Engineer: The target is an anti-sigma factor antagonist from Solirubrobacterales, and the site is a mostly helical surface. The binder is an antibody Fv.

Target sequence: MSLPPHEPPPFSLEQRRAQDGSRVVTVRGEIDLATAPEVQQALGARQDGETALVLDLLGTSFLDSSGIRVLVEAHRHGAAQGVPFRVAGSRPVRELLETTGVAAHLELVDAPPA

Starting design: VH: QVQLQESGAEVMKPGASVKISCKATGYTFSLDGMEWMKQRPGGGLEYIGEIYPKLGIIYYNEKFKGKATFTADTSSNTAYMQLSSLTSEDSAVYYCARKTDDGIYWGQGTTLTVSS VL: DIELTQSPATLSVTPGDSVSLSCRASQSVNDHLHWYQQKSHEPPRLLIKYATTRISGIPSRFSGSGSGTDFTLSINSVETEDFGMYFCGQDLFARKTFGGGTKLEIK

Predicted starting complex, target first:
């Protein structure tokens, strides 16, 4: 038995363009096997003129291995396209990324741009 | 420059198991993954899955769950794929490939023949 | 699964010709489409990542274009070393898939 159910709070994903030209993708809830595909598609849909991509996980308390893979692929995509990729992580998310060693390879920020 | 050396060709009986190795040399990053692909006669490529050894992340294409098992030895930079319960349908060339920030680099391939 | 349909199945050309190879995805893969070359008895080699980004060391006669569902690999002035198989592959979705390939052969 391998599929965890979704738990409250509900998963949601929103996007906006910040004043500095960044595209901000905000995720609430959890990123796991069921939700990771939607996050991956949103991050991969680069927009003309965006100066950076910021994944706002301040409202995300959990990532599983599917979620970590999404972050690694977004990092590689940004490097290939010359668009910085940054992550604003909640405390549990930052601790997970540090414990796994992924944080050393990502640009972590305290908050998304306004 | 990443170089990958796979273990040599194998001839196996149906029902057996085989373990293919893939040794990486060159620069290695904690985010580097090792992918595995199958190429049957006729040229088609199938993704089996991937392992990120230093991160402890393993992902299997659902089609290969129960057939393929990935392991790795990070001290020797070697990844392994075991194929179990072999049938003639497992006869193929198996590739490992290293994902890096610069791209993807393929091993030379391991030919597996399962004789009936 | 995302199906990638490559066309034509075979291109017969003379060295010096310019060609275009097509890859069509069953649904959008954004720019997560990659091109590989496989010569006889060799492993695949990545040519183009993310639809348009040429890999270091790949000759400038290779270029990629497209996004979404329709992608093209162009080879300007084919050289004899270019003959072989060309595959497209997508990795936007977790289960990666590959096209069936286009064979580039001498006329």

Analyst: Every structure and binding effect we discuss is a computational prediction, not a measurement. Each mutant is compared with the template, the best design so far. Numbering is sequential along each chain; binder residues are marked heavy or light, and the others are the target's.

Engineer: Is heavy L31W + heavy D101Y better, worse or the same for binding?

Analyst: Far worse, by prediction. In the template, heavy L31 rests against target V72, V102 and H105, and its backbone hydrogen-bonds to R76. Heavy D101 hydrogen-bonds to H75 and forms a salt bridge with R76. The mutant cannot be placed reliably. The larger rings may crowd the interface, but neither substitution can be blamed individually.

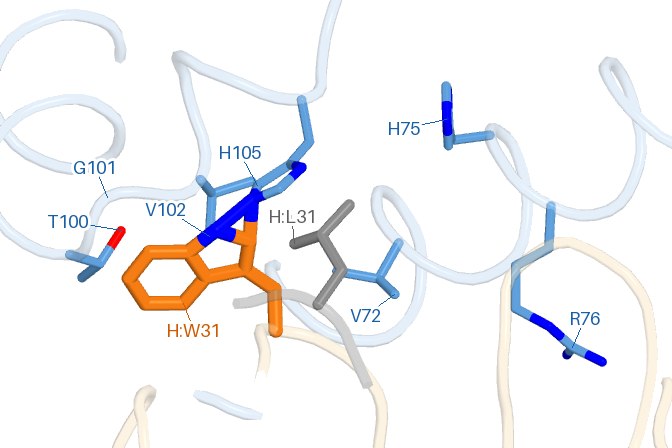
Heavy L31W with target V72, H75, R76, T100, G101, V102 and H105; close-ups show the old side chain gray, the new one orange and target residues blue. These views use one predicted model apiece and draw its polar contacts as dashes; the text counts only contacts that most of the models share.

Engineer: Is heavy D101H harmful or helpful?

Analyst: Neither, apparently: predicted binding is about the same, and the template stays. Histidine gives up the bonds to target H75 and R76, only grazing the latter. Heavy K99 now leans on R76, while light K49 leaves A80. The aspartate's salt bridge seems dispensable.

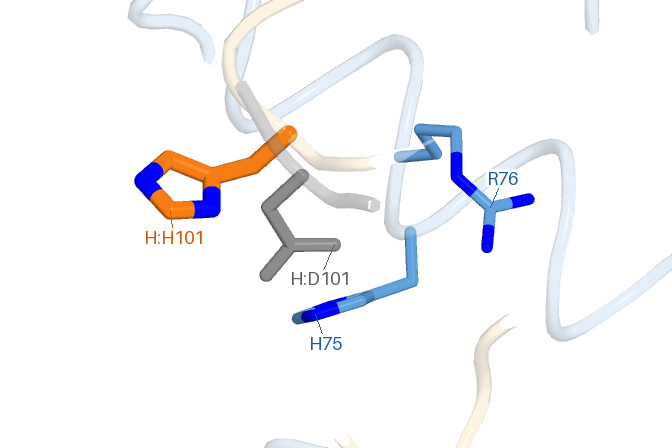
Heavy D101H with target H75 and R76.

Engineer: Would heavy L31D hurt the binder's grip?

Analyst: Yes, it is expected to weaken binding. Aspartate loses leucine's packing and the backbone bond to target R76, and merely brushes H105. Elsewhere, heavy K99 settles against R76 and light K96 nears the similarly charged R69. The nonpolar patch at V72 and V102 probably suits leucine better than a carboxylate, which is costly to remove from water.

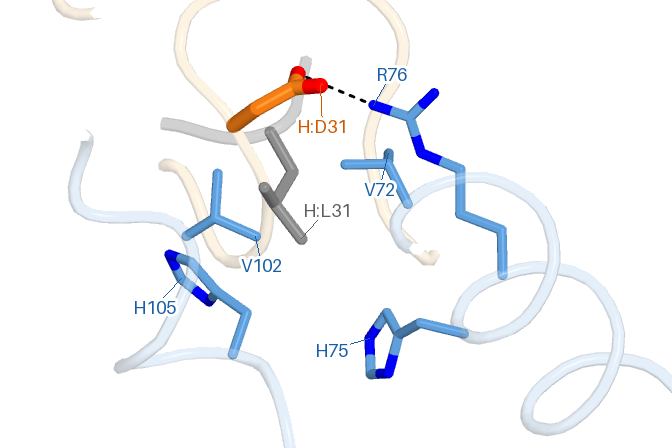
Heavy L31D with target V72, H75, R76, V102 and H105.

Engineer: Would you expect heavy E50R to destabilise the complex?

Analyst: Yes, the predicted loss is large. Heavy E50, in CDR-H2, forms a salt bridge with target R69. Arginine would put positive charge opposite positive charge, a plausible reason why no dependable binding arrangement emerges.

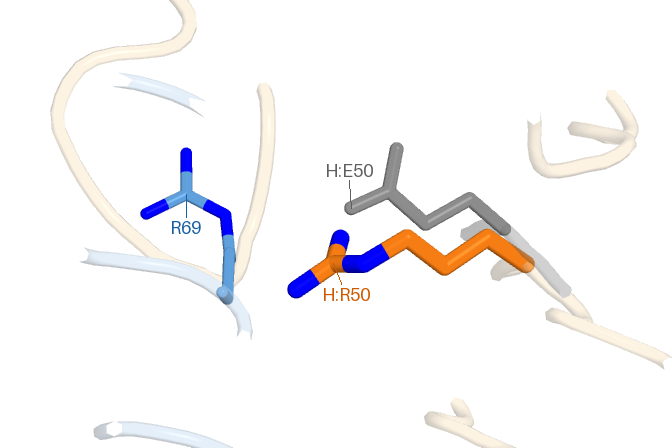
Heavy E50R with target R69.

Engineer: Describe the change in predicted affinity from light D31N + light F93L.

Analyst: Predicted affinity rises sharply, and this becomes the template. In CDR-L1, light D31 touches and hydrogen-bonds to target H77, whereas the neutral asparagine bonds to Q81. In CDR-L3, light F93 lies against Q41, whereas the smaller leucine meets P37, a natural nonpolar partner.

The heavy chain's contacts shift too. Heavy Y52 gains packing against R69 and heavy K99 against R76, while heavy E50 approaches the similarly charged E73. Heavy L31 loses its backbone bond to R76, and heavy D101 its bonds to H75 and R76. The Fv may sit better overall, but the credit cannot be divided between the substitutions.

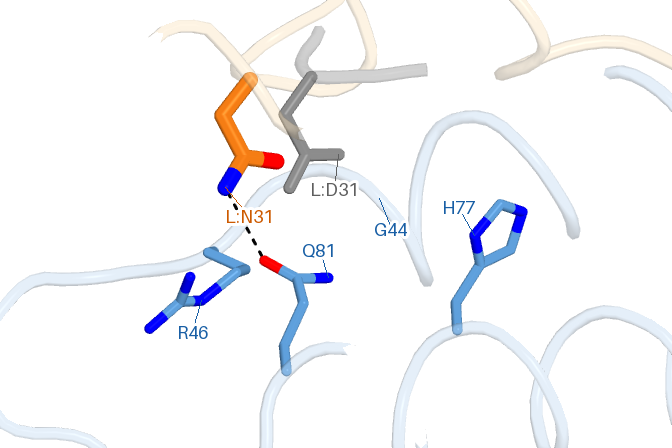
Light D31N with target G44, R46, H77 and Q81.

Engineer: Does light H32K improve complementarity at the interface?

Analyst: No, modelled binding worsens greatly. Light H32, in CDR-L1, nestles against target H77, and the mutant has no trustworthy placement. A flexible, charged lysine probably cannot reproduce the fit of that compact ring.

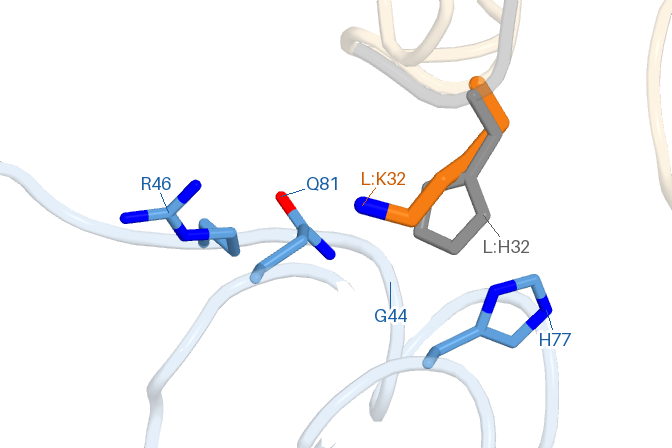
Light H32K laid onto the template's pose, with target G44, R46, H77 and Q81.

Engineer: Is light L93K better, worse or the same as the template?

Analyst: Much worse, as predicted. Light L93 sits against target P37, and with lysine the complex has no clear geometry. Both phenylalanine and leucine find packing partners here, so the position seems to prefer a hydrophobic side chain to a charge.

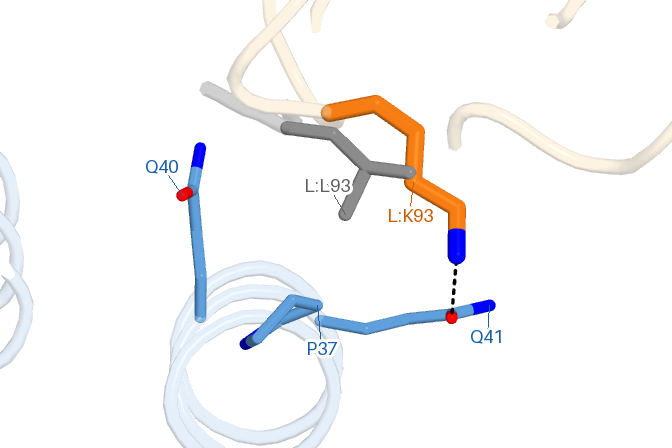
Light L93K with target P37, Q40 and Q41.

Engineer: Is heavy Y52R + heavy K99R harmful or helpful?

Analyst: Very harmful, the prediction suggests. Heavy Y52, in CDR-H2, hydrogen-bonds to target R69 and E73 and presses against R69 and V72. Heavy K99, in CDR-H3, lies along R76 despite their shared charge. The mutant's contacts are uncertain. Replacing tyrosine with a cation beside R69 could be costly, though this pair alone cannot show which substitution is responsible.

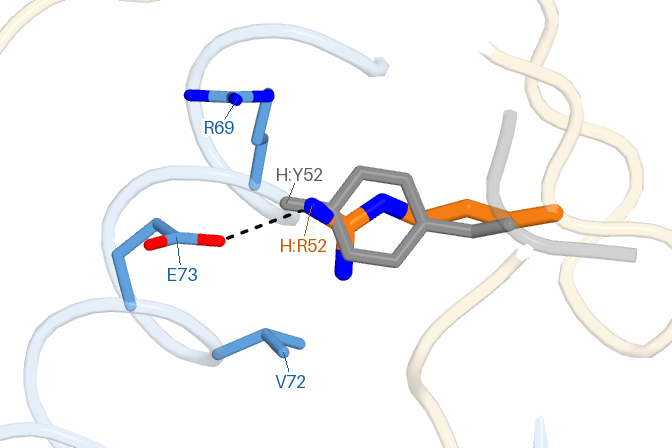
Heavy Y52R with target R69, V72 and E73.

Engineer: Would heavy K99R alone hurt the grip?

Analyst: No, it is predicted to improve it, and it joins the template. Arginine lies against target R76 as lysine does, so its own contacts do not explain the gain. The benefit may be indirect: heavy D101 now touches A80, light D91 makes a backbone hydrogen bond to H77, and light K96 forms a salt bridge with E73. This also points to heavy Y52R as the problem in the previous mutant.

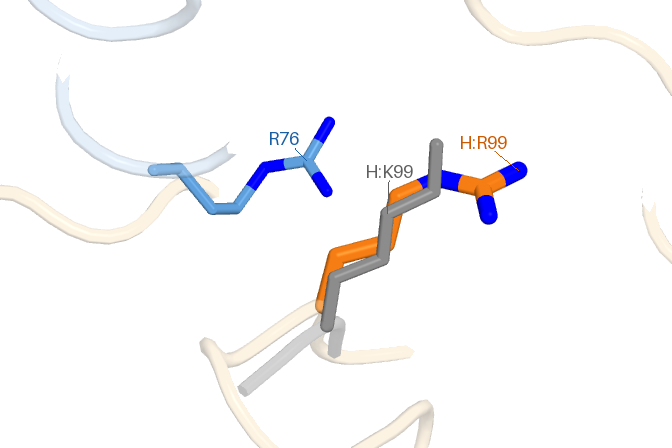
Heavy K99R with target R76.

Engineer: Would you expect light N30H to destabilise the complex?

Analyst: No, the complex is expected to be more stable, and the substitution is carried forward. In the template, light N30 of CDR-L1 rests on target G44 and A45. Histidine keeps that packing and adds hydrogen bonds to the backbone and side chain of Q41. Light Q27 also bonds to Q41, while heavy E50 loses packing against R69 but keeps its salt bridge. The polar network around Q41 probably supplies the gain.

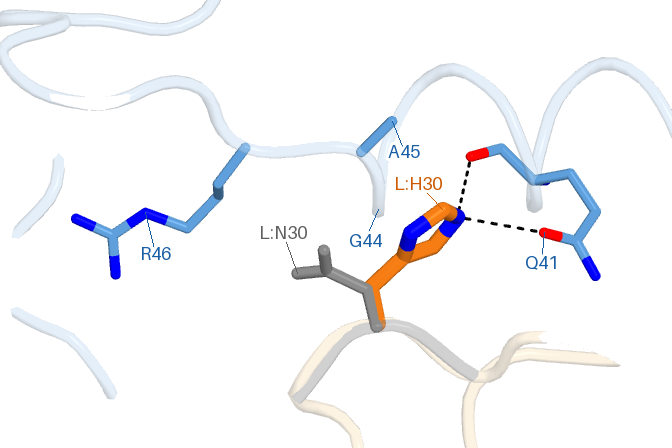
Light N30H with target Q41, G44, A45 and R46.

Engineer: How does predicted affinity change with heavy E50G?

Analyst: Predicted affinity falls steeply, and no convincing complex emerges. Glycine removes the glutamate's possible repulsion with target E73, but also its salt bridge with R69, and may loosen the backbone. Since removing and reversing the charge both fare badly, that bridge looks important.

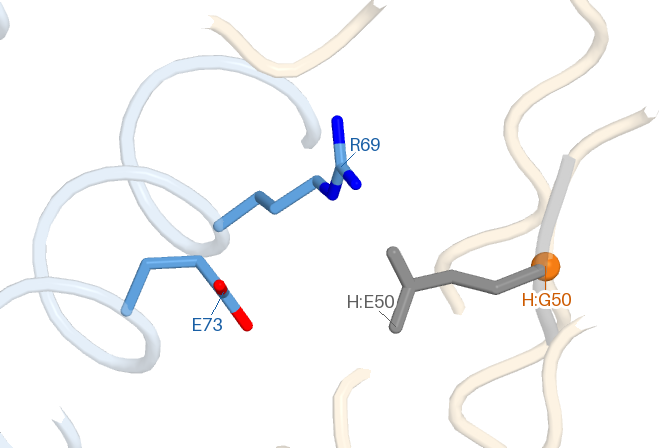
Heavy E50G laid onto the template's pose, with target R69 and E73.

Engineer: Does heavy E50Y + light H30Y improve complementarity?

Analyst: No, computed binding is far worse, and the new contacts cannot be assigned. Tyrosine cannot replace heavy E50's charge pairing with target R69, and may not match light H30's bonds to Q41. The other heavy E50 mutants suggest that losing the glutamate could suffice, so the effect of light H30Y itself is unknown.

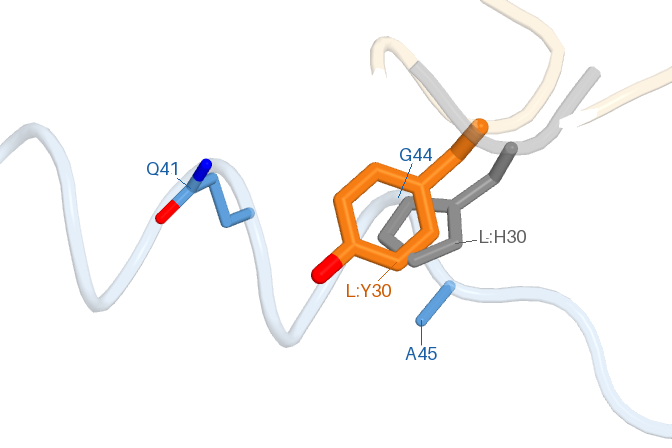
Light H30Y with target Q41, G44 and A45.

Engineer: Is heavy S30Y + heavy Y52R better, worse or the same?

Analyst: Far worse in the prediction, with no settled position on the target. Heavy S30, in CDR-H1, has no consistent target contact in the template, whereas heavy Y52 engages R69, V72 and E73. Heavy Y52R is again the likelier cause, although it is not tested alone.

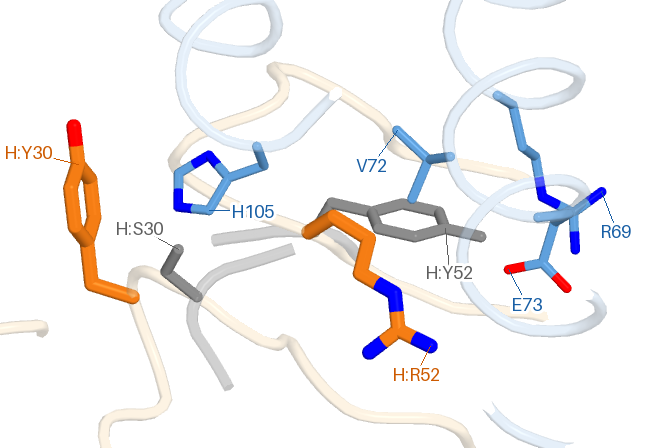
Heavy S30Y + heavy Y52R laid onto the template's pose, with target R69, V72, E73 and H105.

Engineer: Is light H30P harmful or helpful?

Analyst: Harmful, going by the prediction. Proline still covers target G44 and A45, but histidine's hydrogen bonds to Q41 disappear, as does the one from light Q27. Proline's side chain cannot hydrogen-bond, and packing alone apparently does not match what histidine offers.

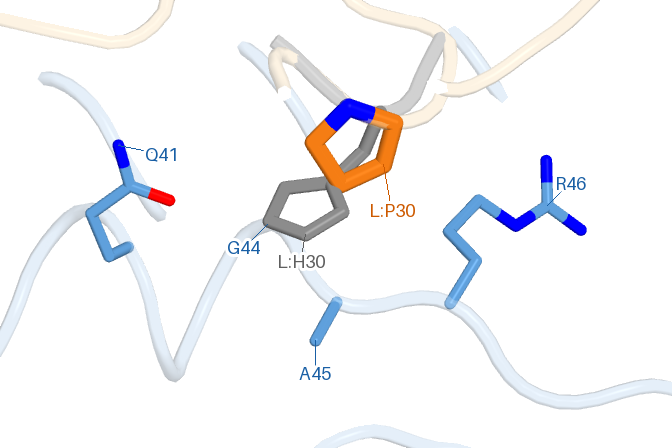
Light H30P with target Q41, G44, A45 and R46.

Engineer: Would light H30S + light K96R hurt the grip?

Analyst: Yes, predicted binding weakens. Serine hydrogen-bonds to the backbone of target G44 but loses histidine's packing and its bonds to Q41. In CDR-L3, light R96 keeps lysine's salt bridge with E73 and remains near the positive R69 and R76. Light K49 loses its bond to the A80 backbone. The contacts cast more suspicion on serine, without isolating it.

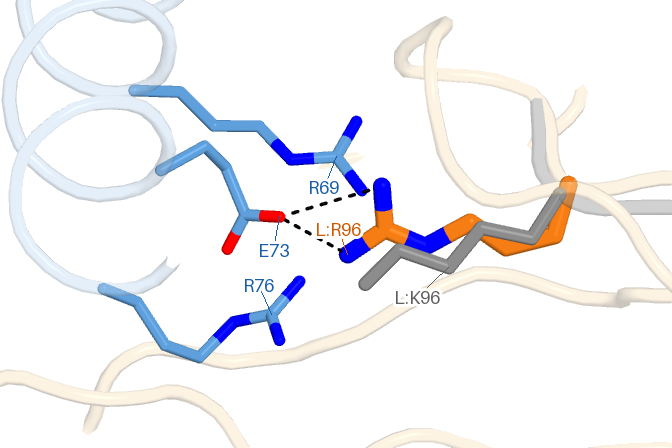
Light K96R with target R69, E73 and R76.

Engineer: Which design is best overall?

Analyst: The one carrying heavy K99R + light N30H + light D31N + light F93L. It is predicted to bind far better than the start, and its interface is modelled with confidence.

Final design: VH: QVQLQESGAEVMKPGASVKISCKATGYTFSLDGMEWMKQRPGGGLEYIGEIYPKLGIIYYNEKFKGKATFTADTSSNTAYMQLSSLTSEDSAVYYCARRTDDGIYWGQGTTLTVSS VL: DIELTQSPATLSVTPGDSVSLSCRASQSVHNHLHWYQQKSHEPPRLLIKYATTRISGIPSRFSGSGSGTDFTLSINSVETEDFGMYFCGQDLLARKTFGGGTKLEIK

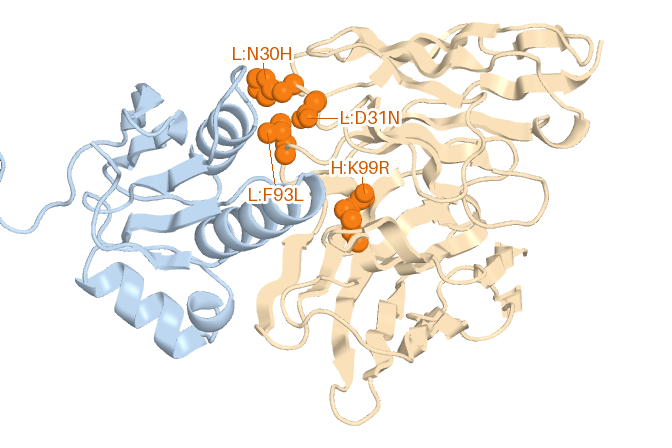
The whole final complex, with the target pale blue, the binder pale orange and side chains that differ from the start as orange spheres.

Engineer: What does this target want from a binder?

Analyst: On the heavy chain, the predictions favor an acid, heavy E50, paired with target R69, and a hydrogen-bonding aromatic, heavy Y52, spanning R69, V72 and E73. A moderately sized hydrophobe, heavy L31, suits V72 and H105. Arginine is preferred to lysine at heavy 99, even beside R76, while heavy 101 tolerates histidine, at least in the starting design.

On the light chain, they favor histidine at light 30, bonding to Q41 while covering G44 and A45, and at light 32, against H77. A neutral amide at light 31 near Q81 and leucine at light 93 against P37 are supported as a pair.

They argue against losing the acid at heavy 50, putting aspartate at heavy 31, placing lysine at light 32 or light 93, and giving up light 30's hydrogen bonds to Q41. Arginine at heavy 52 is probably best avoided too.